# Fitting a nanobody to a cyclic nucleotide-binding domain

A leucine on a β-strand of the target lies beneath two aromatic rings of the starting nanobody, at a site that also includes a helix bearing acidic side chains. The target is a cyclic nucleotide-binding domain-containing protein from Pseudomonadota, possibly represented here by a single domain.

Target sequence: MSAFGALPDTFIEKVLQFGELVHLEKGELLFRKGERPESFFIVLSGDITIYDDTDAGRHNIRTTDIGESLGFPAMIALRPRMFSSVANCDCLVLRITSQHFAELYEWNLPQFAIFYMNLSRDMSRFLRNCAGVSDENDAVSD

Starting nanobody: EVQLVESGGGLVQAGGSLRLSCVASGIILSDLLNAWYRQPPGNERDWVATIQSDTTNYADSVKGRFTVSRDNAKNTLYLQMNSLEPEDTATYYCWDFKYQIWGQGTLVTVSS

Structure prediction before any mutation:
């Protein structure tokens, strides 16, 4: 699982305890373009599509799957949400605020570093999708 | 092999109660996240309840009537369903976050 890769159960348990479980029905928005970013999310069940509304219509950027994070770029950059997100089905997500994120740092720095690297990988994949690069063709780093 | 096996489903009259069990095999259930879902006939699977450590959460439609619990000594997740309504008719599935696995489901039919 992307966000929780290479982390022990004790760290994952702490993240689940700090975060808030959020249930979404199909078609519900998780966040909207222009909102202030106080948090990011990890998909626990279901999948969520990040999209933008353009002059040419709705453009889907990335569908996040179980264990992947979303909303992290806006939160870490301290900038309004650039995109919206919608549940494609019944979803369970974990909401992690910037304060919860800082508390994980204070609690266990070595494991927080791994967690941050996992979130950065999710962000890198998202950035590539924004640039129009398919994940299926991404073999250049090896 | 890792499996979740639900049991305890059946036919019950409205107002009745059932207790579902979900036994894990090939693994030992931890204090991480587990859930119950249900799929009504002809409909999509819906979230019912979660348990993480001692914290429980419920869908609004079942809150106050259903109770999720976990007995680590028996390696079993439970769903106590009280005051059953015909709308609770569904196949009930247990789910484990760590292994990302589902049970095969147990059918609950609530007659009016």

Residues are numbered sequentially along each chain, without an antibody numbering scheme. That leucine is the target's Leu44, and the rings are Trp95 and Phe97 in the binder's CDR3 loop. All structures and outcomes here are predicted by computation, and none has been measured. Each variant is compared with the baseline, the best design so far.

## CDR3 and CDR2 at the rim of the site

The binder's Gln100 sits in CDR3. What does p.Gln100Phe do?

The variant is far inferior by the score, and the starting design remains the baseline. Glutamine rests against the target's Met1 and Ile66, whereas the phenylalanine variant cannot be placed reliably. Those nonpolar neighbours might seem to suit a ring, but it may be too bulky or rigid for the space.

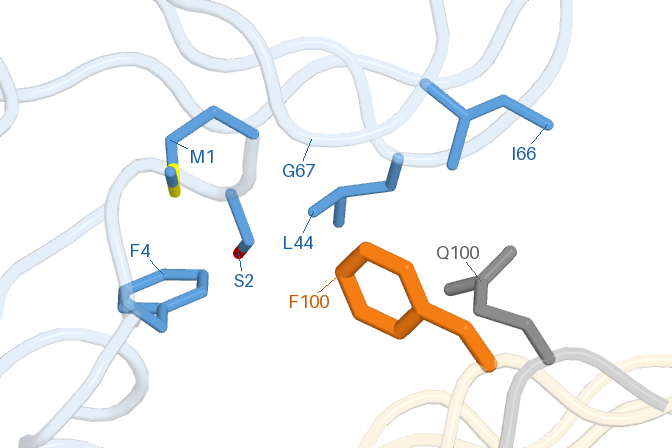
The swap p.Gln100Phe, with the old side chain gray, the new one orange, and target residues including Met1, Leu44 and Ile66 blue. The close-ups each come from a single predicted structure, whose polar contacts are dashed; the text follows the consensus of the predictions, so the two can differ.

How does p.Lys98Arg, also in CDR3, compare?

It is inferior by the score, so lysine stays. Both side chains lie against the target's Asp9 and form a salt bridge with it, which leaves the difference unexplained by the contacts.

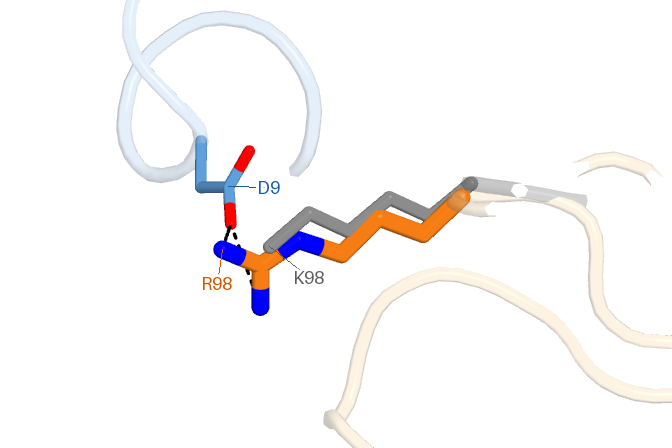
The swap p.Lys98Arg beside the target's Asp9.

What follows from p.Gln52Arg in CDR2?

Superior by the score, this variant becomes the baseline. Glutamine leans on the target's Leu16, while arginine hydrogen-bonds to the target backbone at Leu16 and Gly19. Backbone carbonyls are often left available where a helix gives way to a loop, and arginine's long reach and multiple donors probably suit them.

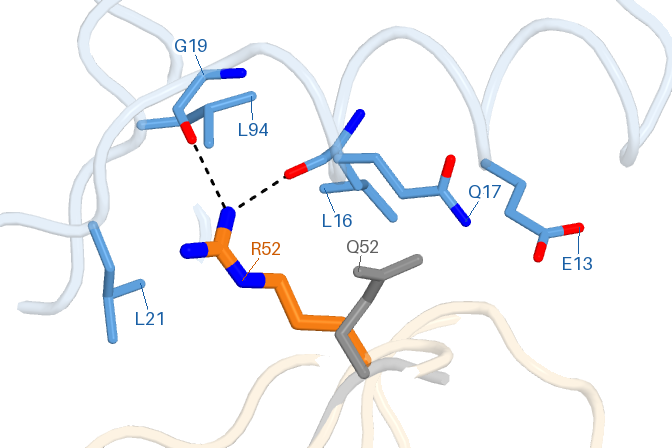
The swap p.Gln52Arg near the target's Leu16, Gln17 and Gly19.

With Arg52 in the binder, how does p.Gln100Asn fare?

The variant is superior by the score, and Asn100 is carried forward. The shorter amide gives up the target's Met1 but stays against Ile66. Elsewhere, binder Phe97 gains contact with target Ile66, and binder Leu33 with target Leu16. Removing one methylene may let the neighbouring side chains settle more closely.

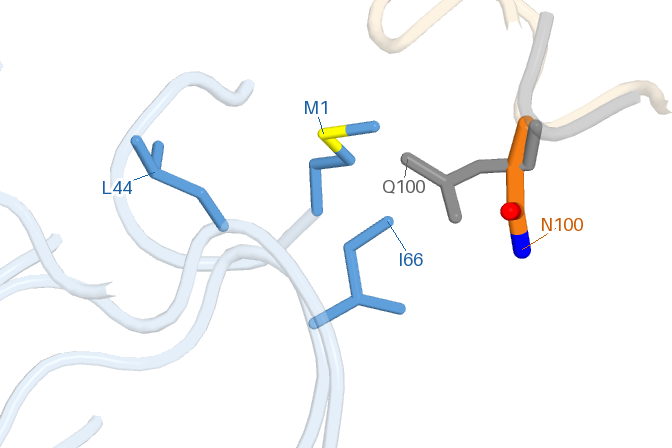
The swap p.Gln100Asn with the target's Met1, Leu44 and Ile66.

## CDR1 and CDR2 along the helix

What is the effect of p.Ser53Asp in CDR2?

By the score it is far inferior, and serine is retained. In the baseline, serine hydrogen-bonds to the target's Glu13 and Gln17, but aspartate only grazes Gln17. Binder Leu33 also shifts from target Leu16 to Leu44. The likely problem is that a hydroxyl donor has become a carboxylate, which cannot donate to Glu13 and would repel it.

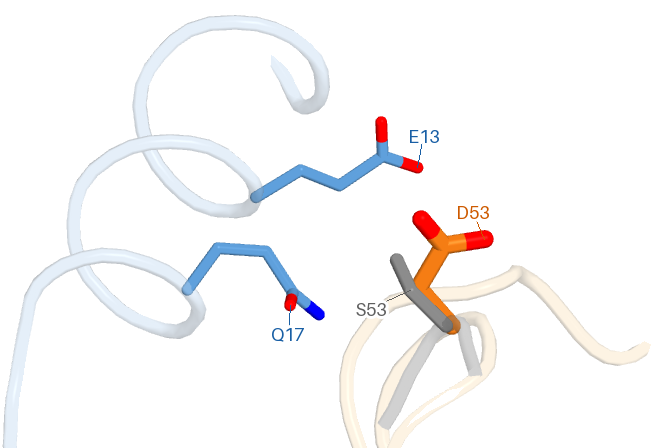
The swap p.Ser53Asp facing the target's Glu13 and Gln17.

Where does p.Leu33Met, in CDR1, leave the design?

The two are about level by the score, and the baseline keeps leucine. Leucine touches the target's Leu16, whereas methionine meets Leu44. One hydrophobic contact appears to be traded for another of similar worth.

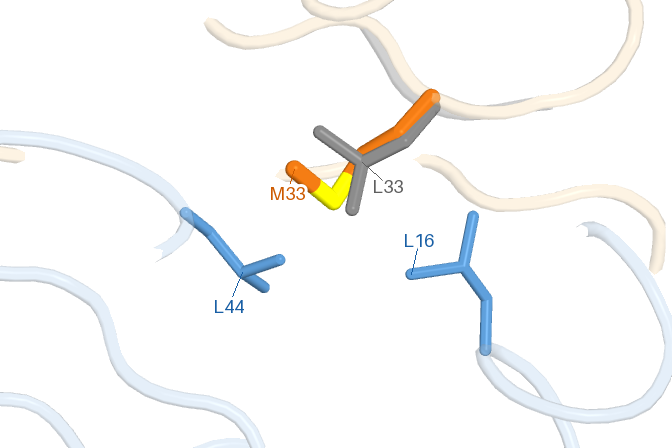
The swap p.Leu33Met with the target's Leu16 and Leu44.

What happens in CDR2 with p.Arg52Tyr?

This variant is far inferior by the score and is set aside. Tyrosine lies against the target's Leu16 without arginine's backbone hydrogen bonds to Leu16 and Gly19. Binder Leu32 and Leu33 both lose target Leu16, although Leu33 picks up target Leu44 and binder Trp95 reaches target Ile66. The new packing seems a poor substitute for the hydrogen bonds, and the ring may also displace CDR1.

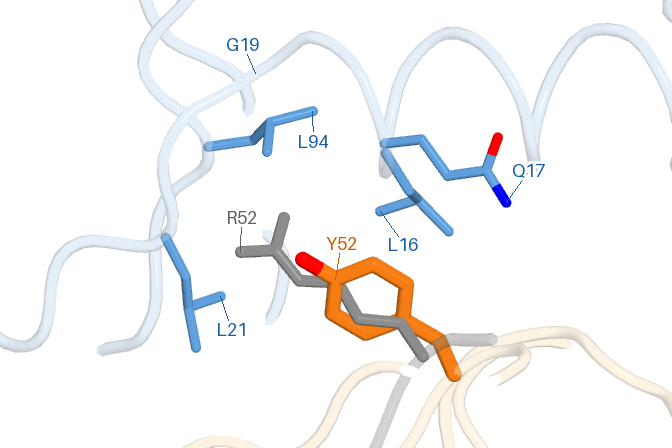
The swap p.Arg52Tyr near the target's Leu16, Gly19 and Leu21.

## The loop at target Ile66 and the ends of the helix

How does the design respond to p.Asn100Ser in CDR3?

The result is far inferior by the score, so asparagine stays. Asparagine sits against the target's Ile66, while serine hardly reaches Ile66 or Met1. Farther away, binder Trp47 loses target Leu21 and Leu92, and binder Asn57 also loses Leu21. New contacts from binder Arg52 to target Leu21 and binder Phe97 to target Ile12 do not appear to compensate. Serine may be too small to support this edge, letting the nanobody tilt.

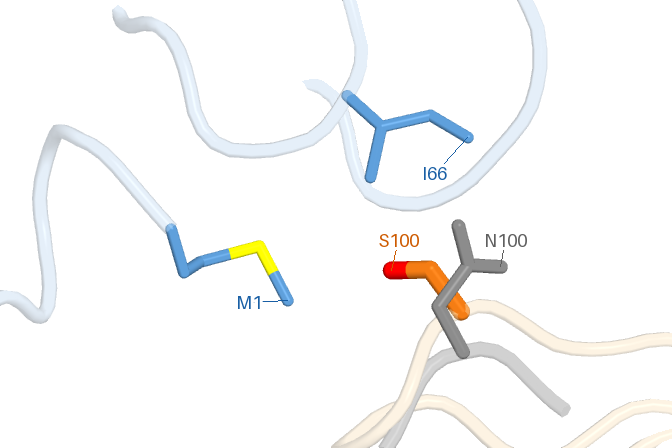
The swap p.Asn100Ser beside the target's Met1 and Ile66.

And what of p.Asn100Phe at the same position?

It too is far inferior by the score, leaving the baseline unchanged. Asparagine's contact with target Ile66 gives way to a complex with no dependable predicted arrangement. Phenylalanine has now had this effect in two backgrounds. Taken together, the variants suggest a narrow size window in which serine is too small, phenylalanine too large, glutamine workable and asparagine preferred.

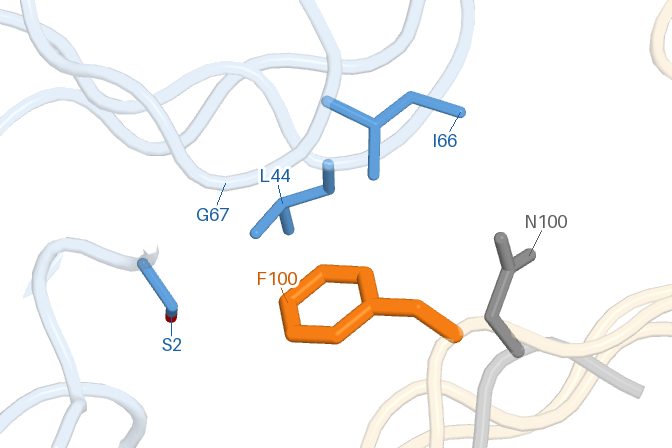
The swap p.Asn100Phe near the target's Leu44, Ile66 and Gly67.

What does p.Arg52Gln, which restores the original CDR2, do now that the binder has Asn100?

The reversion is inferior by the score, and Arg52 is kept. Backbone hydrogen bonds to the target's Leu16 and Gly19 are replaced by simple contact with Leu16. Binder Ser53 loses its hydrogen bond to target Gln17, and binder Leu33 moves from target Leu16 to Leu44. Arginine's advantage thus holds with either amide at binder position 100.

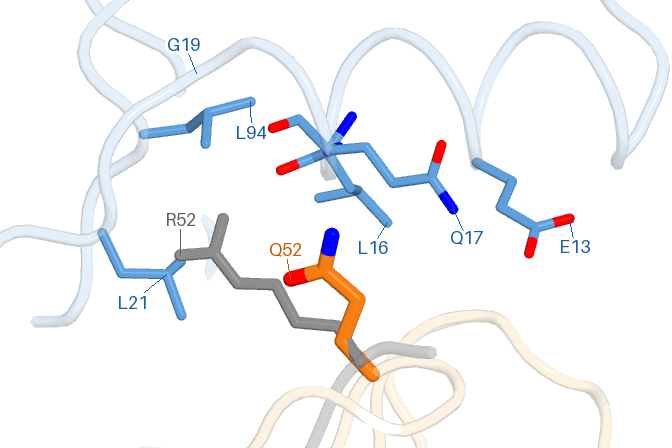
The swap p.Arg52Gln with the target's Leu16, Gln17 and Gly19.

How does p.Lys98Leu in CDR3 turn out?

Far inferior by the score, it is not adopted. Lysine forms a salt bridge with the target's Asp9, whereas leucine merely brushes Asp9 and Met1. Binder Leu33 again trades target Leu16 for Leu44. Since arginine kept the bridge and cost less in its own comparison, positive charge probably matters here, though charge alone cannot explain the preference for lysine.

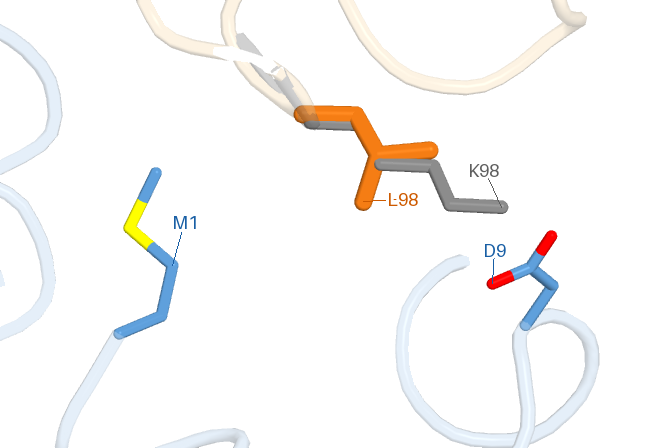
The swap p.Lys98Leu near the target's Met1 and Asp9.

## The hydrophobic patch and the helix beside it

What comes of p.Phe97Arg in CDR3?

The variant is far inferior by the score, so phenylalanine remains. The ring nestles among the target's Met1, Phe4, Leu44 and Ile66, and with arginine there is no trustworthy model of the complex. A plausible reason is the cost of burying a charge among nonpolar side chains.

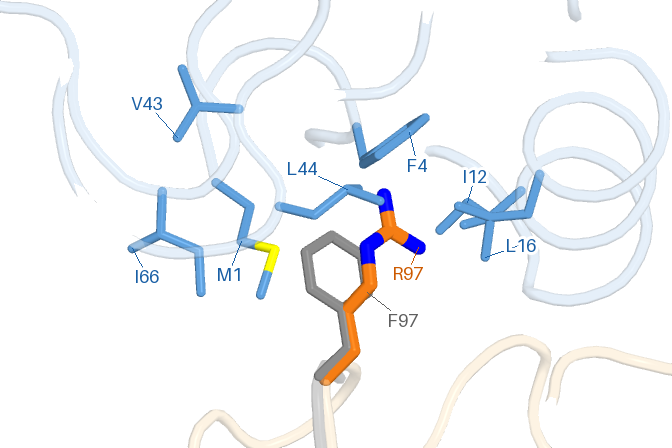
The p.Phe97Arg variant overlaid on the baseline's pose, with target residues including Met1, Phe4, Leu44 and Ile66.

In CDR1, what does p.Leu32Ser bring?

By the score it is inferior, and the baseline stands. Leucine lies along the target helix, touching Asp9, Ile12, Glu13 and Leu16, while serine makes no consistent contact. Binder Ser53 also loses its hydrogen bond to target Glu13, although binder Phe97 gains target Leu16. Leucine's bulk probably covers the helix face and helps keep CDR2 aligned.

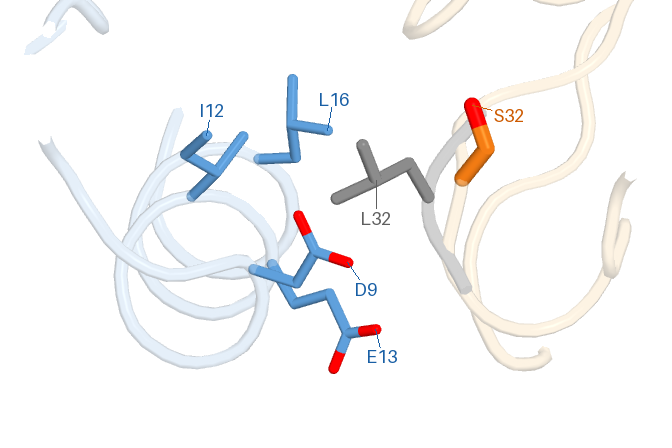
The swap p.Leu32Ser against the target's Asp9, Ile12, Glu13 and Leu16.

How does the neighbouring CDR1 swap p.Asp31Asn compare?

It is superior by the score and joins the baseline. Both side chains only skim the target's Glu13, so the contacts show no clear gain. In the starting design, however, binder Asp31 placed its negative charge close to that glutamate. A neutral amide of similar shape may relieve the repulsion, which needs no direct contact.

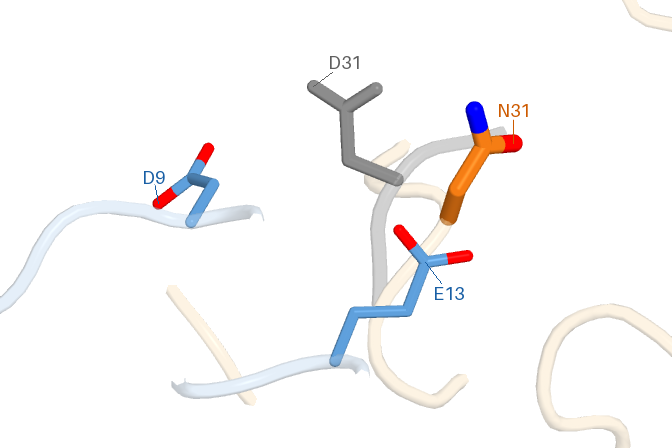
The swap p.Asp31Asn near the target's Asp9 and Glu13.

With Asn31 in the binder, what does p.Phe97Leu do in CDR3?

This variant is inferior by the score, and Phe97 is retained. Leucine keeps the target's Met1 and Leu44 and adds Leu16, but loses Phe4 and Ile66. It appears to suit the nonpolar patch better than arginine does, without spanning it as the ring can.

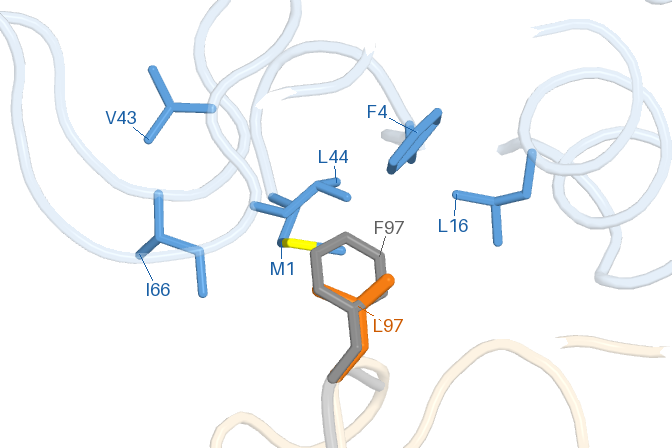
The swap p.Phe97Leu among the target's Met1, Phe4, Leu16, Leu44 and Ile66.

## The whole interface

The best design is p.Asp31Asn/p.Gln52Arg/p.Gln100Asn. It is far superior to the start by the score, and its interface is predicted with confidence.

Final nanobody: EVQLVESGGGLVQAGGSLRLSCVASGIILSNLLNAWYRQPPGNERDWVATIRSDTTNYADSVKGRFTVSRDNAKNTLYLQMNSLEPEDTATYYCWDFKYNIWGQGTLVTVSS

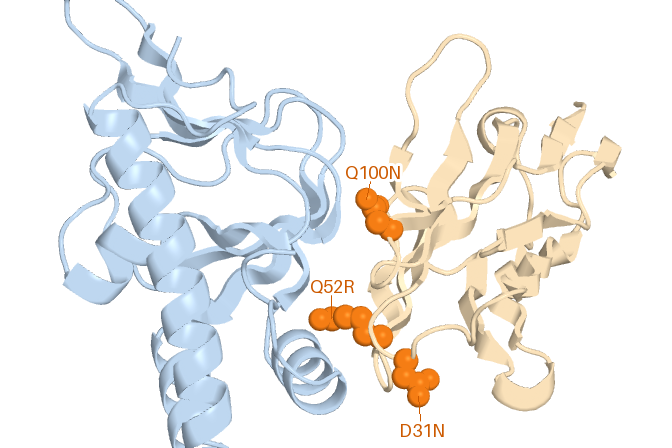
The final complex, with the target pale blue, the binder pale orange, and the side chains from p.Asp31Asn/p.Gln52Arg/p.Gln100Asn as orange spheres.

The predictions favor a hydrophobic centre with well-matched polar groups around it. At the centre, the binder does best with phenylalanine at 97, covering the patch around target Leu44, and leucine at 32, along the helix. Binder position 33 accepts leucine or methionine.

At the binder's rim, they favor lysine at 98 for target Asp9, arginine at 52 for the target backbone at Leu16 and Gly19, and serine at 53 for target Glu13 and Gln17. Asparagine is preferred both at 100, against target Ile66, and at 31, near target Glu13.

Other modelled contacts are untested by swaps. Binder Trp95 covers target Leu44 and Ser45, and binder Trp47 meets target Leu21, His23 and Leu92. Binder Tyr37 hydrogen-bonds to target Ser45, and binder Glu44 forms a salt bridge with target Lys26.

In the binder, the predictions argue against acidic side chains at 31 or 53, giving up Arg52 or Lys98, putting arginine or leucine at 97, shrinking 32 to serine, and making 100 much larger or smaller than asparagine.